# Editing a minibinder against thymidylate synthase

The target is thymidylate synthase from *Micromonospora*, possibly a single domain of it.

Target sequence: MEPKPVASRQLHLPLRPVWCCRICAQPWPCADARLDLTVSFRHQRIALMLYLGTQFVDAISDLHVYDSALGPPPDVRAIFDRIMCWMPPDRPSA

Starting binder: MNAEELVRKMREIHREANDPEFKQMVDDAIFFYDFMANKIKHYRSPEETRIAEENLARNLAAMLRMIQRAHRISLRRERAAALA

Predicted complex (target, then binder):
Amino acid sequence: MEPKPVASRQLHLPLRPVWCCRICAQPWPCADARLDLTVSFRHQRIALMLYLGTQFVDAISDLHVYDSALGPPPDVRAIFDRIMCWMPPDRPSA
Amino acid sequence: MNAEELVRKMREIHREANDPEFKQMVDDAIFFYDFMANKIKHYRSPEETRIAEENLARNLAAMLRMIQRAHRISLRRERAAALA
């Protein structure tokens, strides 16, 4: 499949295995990726959480969290917070 | 294997392990399960729940494979330290 012409919006997708944004090089999900995901999963919050869960599992697998040959492991909880916990609450309970 | 069986295996590994860093990694995987299971229980549809549970089980199976690899590494380090 050929990509769309220059008029297509570039997607802020993760660059594996380092998990920075392919476009802006910030840790994924970058600000633009978060916006894109919010729009794409509008009204589908649980589906977004399932998608992000898969990205989290792939990220900890790629980053070799327990492998001293790659230097100090990244904090799994920090990776979880970055990937899973950036969305504002859906709606205040009251 | 369902998510609950996979988590049970993770807890067994946690009990057997001695390395605090490895045990923390396993605790973080169990935390991920607890987080996702809590979100899934708020689904209203049996079909959505089934799909979500299948997704969670696949993710936990991938995490368990990673944990089992890390466990073998932890055990090799333990044996090497005991021989030094």

All structures and outcomes here come from computation, not experiment.

## Asparagine 55 to phenylalanine, arginine 77 to valine

Consider these two edits in binder helix 3. Relative to the starting design, our first running best, predicted affinity is greatly lowered. Binder Asn55 originally touches target Leu50 and hydrogen-bonds to target Thr54, while binder Arg77 hydrogen-bonds to target Tyr66. Neither new side chain can form such bonds, a possible cause, but the variant cannot be placed reliably.

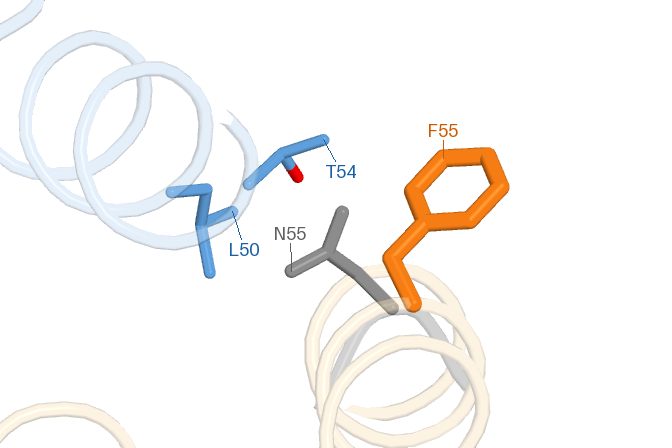
Asparagine 55 (gray) to phenylalanine (orange), overlaid on the earlier pose beside target Leu50 and Thr54 (blue). Only one of the repeated predictions is pictured each time, with dashes for its possible hydrogen bonds; the text goes by what most predictions agree on, which may be fewer bonds.

## Phenylalanine 32 to valine, phenylalanine 35 to leucine

One would expect this variant to bind far more weakly than the running best. From binder helix 2, Phe32 covers target Gly53, Phe56, Val57 and Phe80, and binder Phe35 meets target Met49 and Phe80. Smaller side chains probably underfill this hydrophobic surface, although their placement is uncertain.

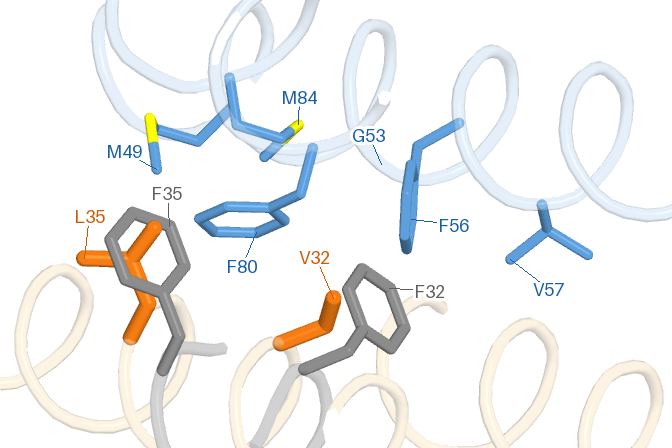
Phenylalanine 32 to valine and phenylalanine 35 to leucine, with target Met49, Phe56 and Phe80.

## Glutamate 21 to serine, phenylalanine 35 to glutamate

These helix 2 edits give a large predicted affinity loss. Binder position 21 is peripheral before and after, but Glu35 gives up the ring's contacts with target Met49 and Phe80, plausibly because a charge is costly to bury there. The binder also shifts, losing some contacts with target Tyr66.

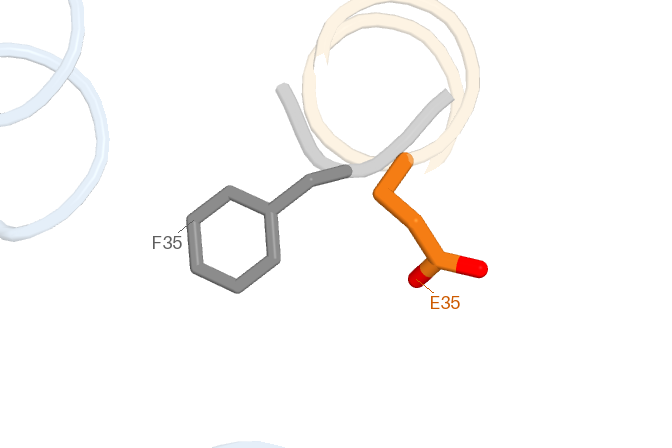
Phenylalanine 35 to glutamate, with the earlier binder overlaid on the new pose.

## Alanine 62 to lysine

Modelled binding improves after editing alanine 62 to lysine in helix 3. The alanine only grazes target Val57, whereas lysine lies against it and forms a salt bridge with target Asp58. Its hydrocarbon stem and charged tip appear to suit these neighbors, outweighing some lost contacts with target Tyr66. This variant becomes the running best.

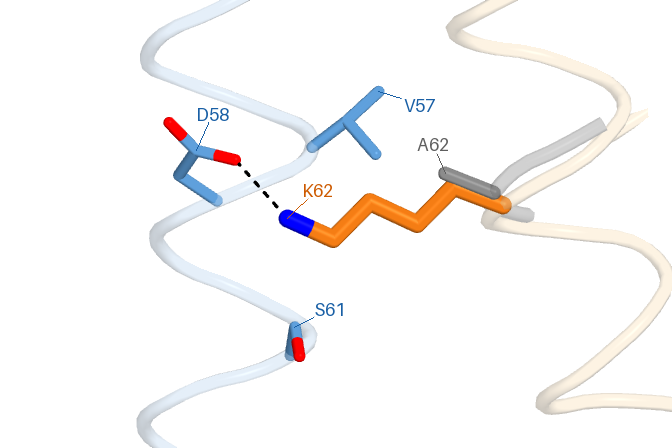
Alanine 62 to lysine, with target Val57, Asp58 and Ser61.

## Phenylalanine 31 to aspartate, alanine 70 to glutamate

Consider these two acidic edits. Predicted affinity falls far below the running best. Binder Phe31, in helix 2, rests on target Arg77 and Phe80, and binder Ala70, in helix 3, on target Tyr66. Carboxylates may suit these packed sites poorly, but no dependable structure emerges to show it.

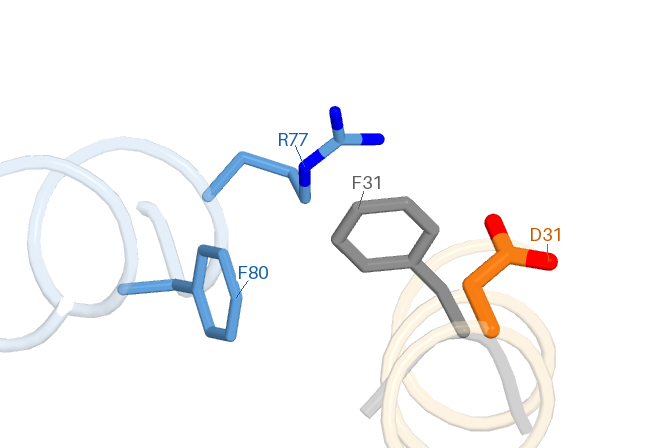
Phenylalanine 31 to aspartate, overlaid on the earlier pose beside target Arg77 and Phe80.

## Alanine 29 to tyrosine, phenylalanine 32 to asparagine

One would expect much weaker binding from this helix 2 variant. Its position on the target is unresolved. Binder Ala29 only brushes target Tyr66, so tyrosine adds bulk at the margin, while polar asparagine probably cannot replace the central ring's packing.

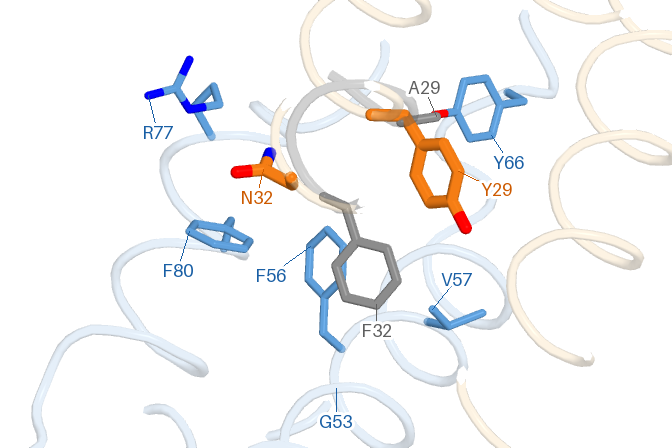
Alanine 29 to tyrosine and phenylalanine 32 to asparagine, overlaid on the earlier pose beside target Phe56, Tyr66 and Phe80.

## Phenylalanine 31 to alanine, asparagine 55 to tyrosine

This pair brings a large loss of predicted affinity. Alanine lacks the ring that meets target Arg77 and Phe80, and tyrosine may be too bulky to keep asparagine's hydrogen bond to target Thr54. Either edit could be responsible, and the modelled complex is unreliable.

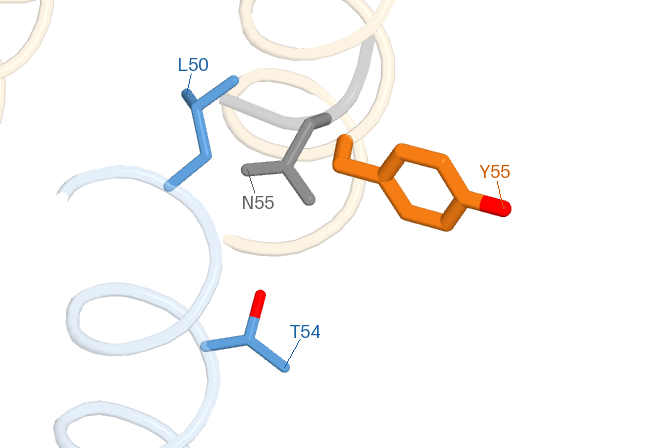
Asparagine 55 to tyrosine, overlaid on the earlier pose beside target Leu50 and Thr54.

## Arginine 77 to glutamate

Predicted binding remains comparable after editing arginine 77 to glutamate. In the running best, binder Arg77 hydrogen-bonds to target Ser68, which glutamate scarcely reaches. That bond seems dispensable, but with no gain, arginine stays.

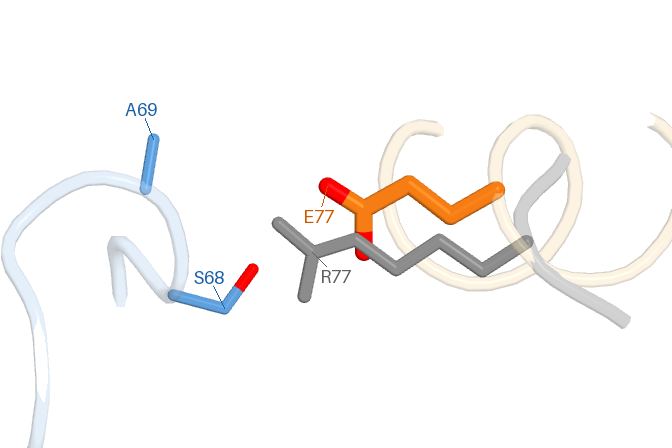
Binder arginine 77 to glutamate, with target Ser68 and Ala69.

## Aspartate 28 to glutamate, phenylalanine 32 to aspartate

Consider this helix 2 pair. Relative to the running best, computed affinity is sharply lowered. The first edit lengthens an acid lying against target Val76 and Arg77. The second puts a charge opposite hydrophobic target residues, chemically the harsher change, though no trustworthy structure shows its effect.

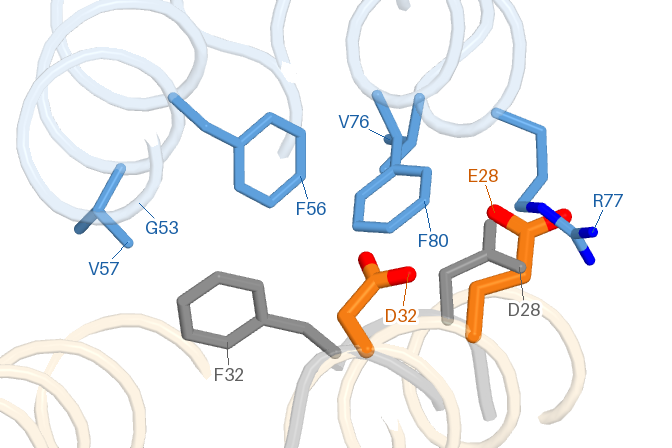
Aspartate 28 to glutamate and phenylalanine 32 to aspartate, overlaid on the earlier pose beside target Phe56, Val76 and Arg77.

## Phenylalanine 32 to tyrosine, arginine 77 to phenylalanine

One would expect this variant to bind far less tightly. Binder Tyr32 keeps target Phe56, Val57 and Phe80 but loses Gly53, and binder Phe77 makes no lasting contact. Since the bond to target Ser68 appears dispensable, the likelier problem is fitting an extra hydroxyl into a snug nonpolar site.

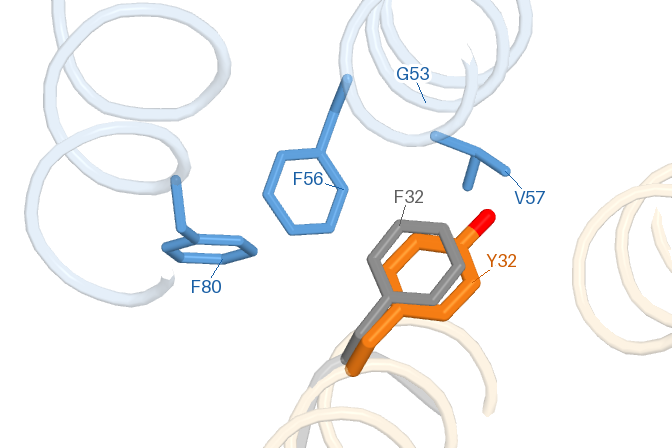
Phenylalanine 32 to tyrosine, with target Gly53, Phe56, Val57 and Phe80.

## Arginine 69 to asparagine

Arginine 69 to asparagine, in helix 3, yields parity in predicted affinity. A salt bridge to target Asp67 disappears with nothing in its place, suggesting that it contributes little. The edit is not kept.

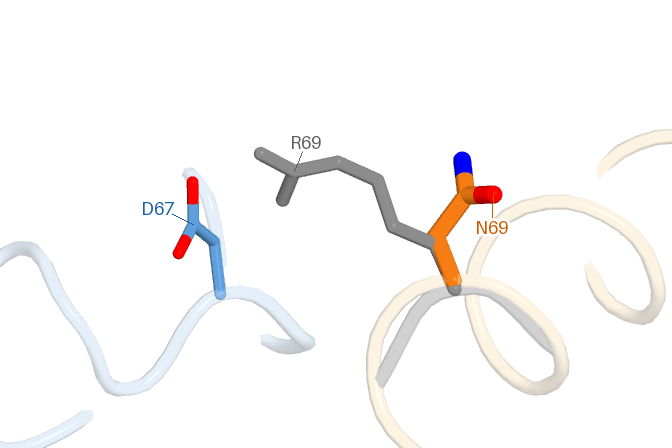
Arginine 69 to asparagine, with target Asp67.

## Phenylalanine 35 to histidine, alanine 52 to glycine

Modelled binding deteriorates greatly after these edits. Binder His35 still meets target Met49 and Phe80, while binder Gly52 nearly loses target Leu50, and contacts around target Tyr66 rearrange. Contacts alone hardly explain so large a drop; histidine's polarity and glycine's loosening of helix 3 may contribute.

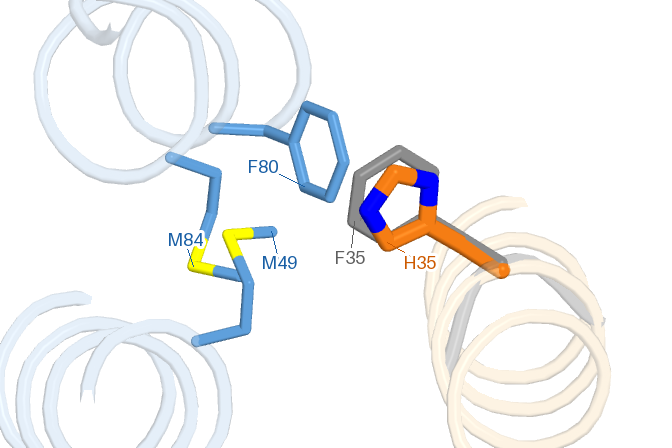
Phenylalanine 35 to histidine, with target Met49, Phe80 and Met84.

## Lysine 39 to phenylalanine, tyrosine 43 to isoleucine

Consider these edits in helix 2 and the following loop. Relative to the running best, predicted affinity is raised. Binder Phe39 settles against target Ile46 and Met49, which lysine only skims. Binder Ile43 keeps target Ile46 but releases Leu50, and binder Phe35 gains target Met84. A broader hydrophobic patch is the likely benefit, and both edits carry forward.

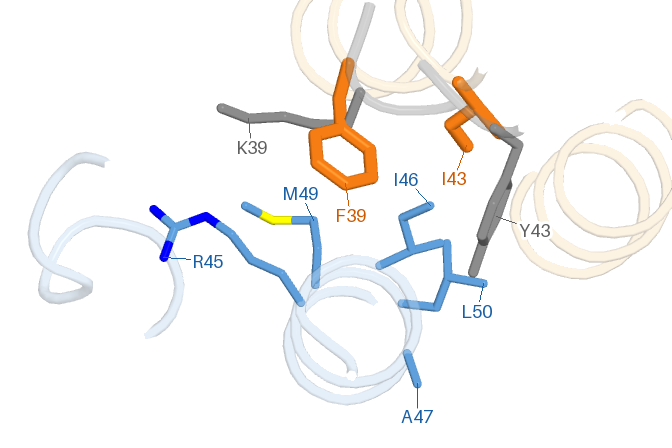
Lysine 39 to phenylalanine and tyrosine 43 to isoleucine, with target Ile46, Met49 and Leu50.

## Arginine 58 to asparagine, histidine 71 to tyrosine

One would expect this variant to bind about as tightly as the running best. Neither helix 3 position engages the target consistently, before or after, which probably explains the tolerance. Neither edit is retained.

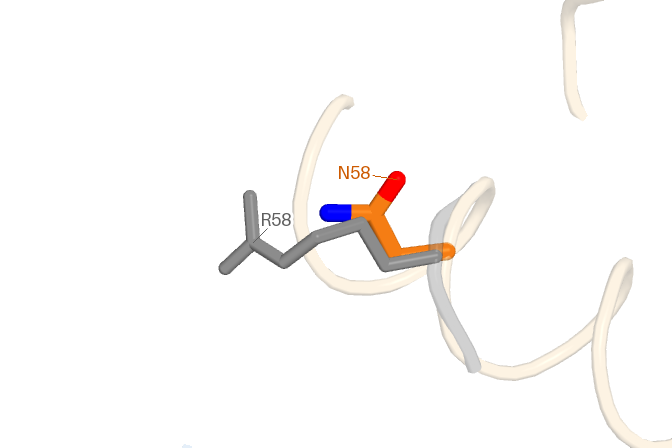
Arginine 58 to asparagine on the binder.

## Phenylalanine 32 to isoleucine, phenylalanine 39 to serine

These edits lead to a large predicted affinity loss. They remove the binder's rings from two target patches, around Phe56 and around Ile46, and leave no well-defined complex. Branched isoleucine and small, polar serine presumably cannot cover the same surface.

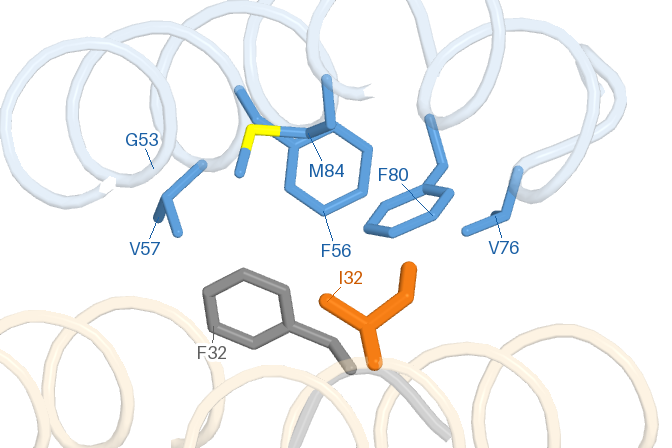
Phenylalanine 32 to isoleucine, with target Gly53, Phe56, Val57 and Phe80.

## Methionine 63 to leucine

Computed binding remains comparable after editing methionine 63 to leucine in helix 3. Both side chains contact target Val57 and Ile60, so either hydrophobic shape seems adequate. Methionine stays.

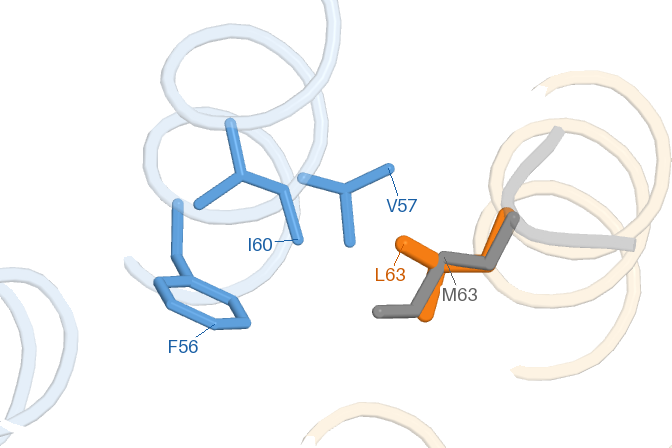
Methionine 63 to leucine, with target Phe56, Val57 and Ile60.

## Phenylalanine 22 to valine, methionine 66 to arginine

Consider these edits in helices 2 and 3. Predicted affinity rises above the running best. Binder Val22 preserves the contact with target Tyr66. Binder Arg66 keeps target Ser61 and trades packing against target Ile60 for a hydrogen bond to the backbone of target His64. Binder Glu21 also bonds to that histidine. These polar links may explain the gain, though neither edit is tested alone. Both are kept.

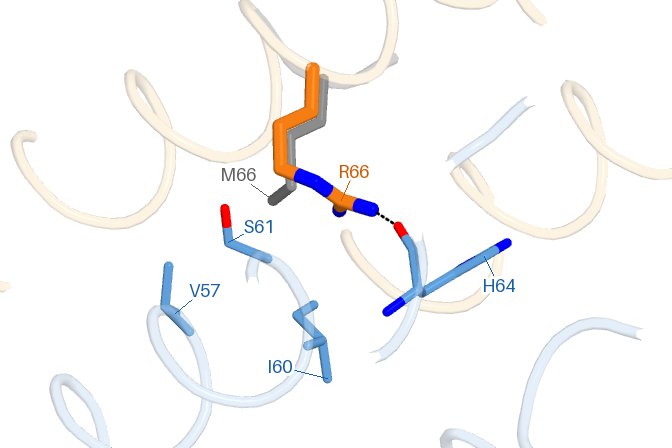
Methionine 66 to arginine, with target Ile60, Ser61 and His64.

## What the target wants from a binder

The best design combines alanine 62 to lysine, lysine 39 to phenylalanine, tyrosine 43 to isoleucine, phenylalanine 22 to valine and methionine 66 to arginine. It is predicted to bind far better than the start, through a confidently modelled interface.

Final binder: MNAEELVRKMREIHREANDPEVKQMVDDAIFFYDFMANFIKHIRSPEETRIAEENLARNLAKMLRRIQRAHRISLRRERAAALA

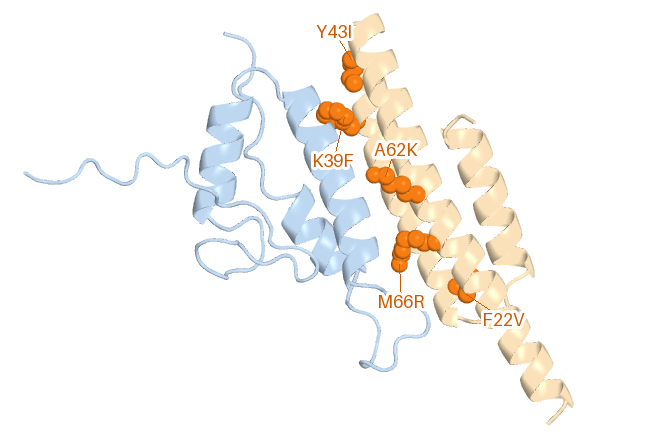
The final complex, with the target pale blue, the binder pale orange and side chains that differ from the start as orange spheres.

The predictions favor phenylalanines at binder positions 31, 32, 35 and 39, forming a stripe along one helix face that covers target Ile46, Met49, Phe56, Val57 and Phe80. Beside it, isoleucine serves at binder position 43, and methionine or leucine at 63.

Around this core, they favor polar side chains that reach a partner: binder Lys62 with target Asp58 and, less certainly, binder Arg66 with the backbone of target His64 and binder Asn55 with target Thr54. Binder positions 58, 69 and 71 appear tolerant, and 77 accepts glutamate.

They disfavor smaller, polar or charged replacements for the core rings, even tyrosine at 32, as well as aromatic bulk at 55. These warnings all rest on paired edits and are firmest at binder positions 32 and 35, where several different replacements each accompany a large predicted loss.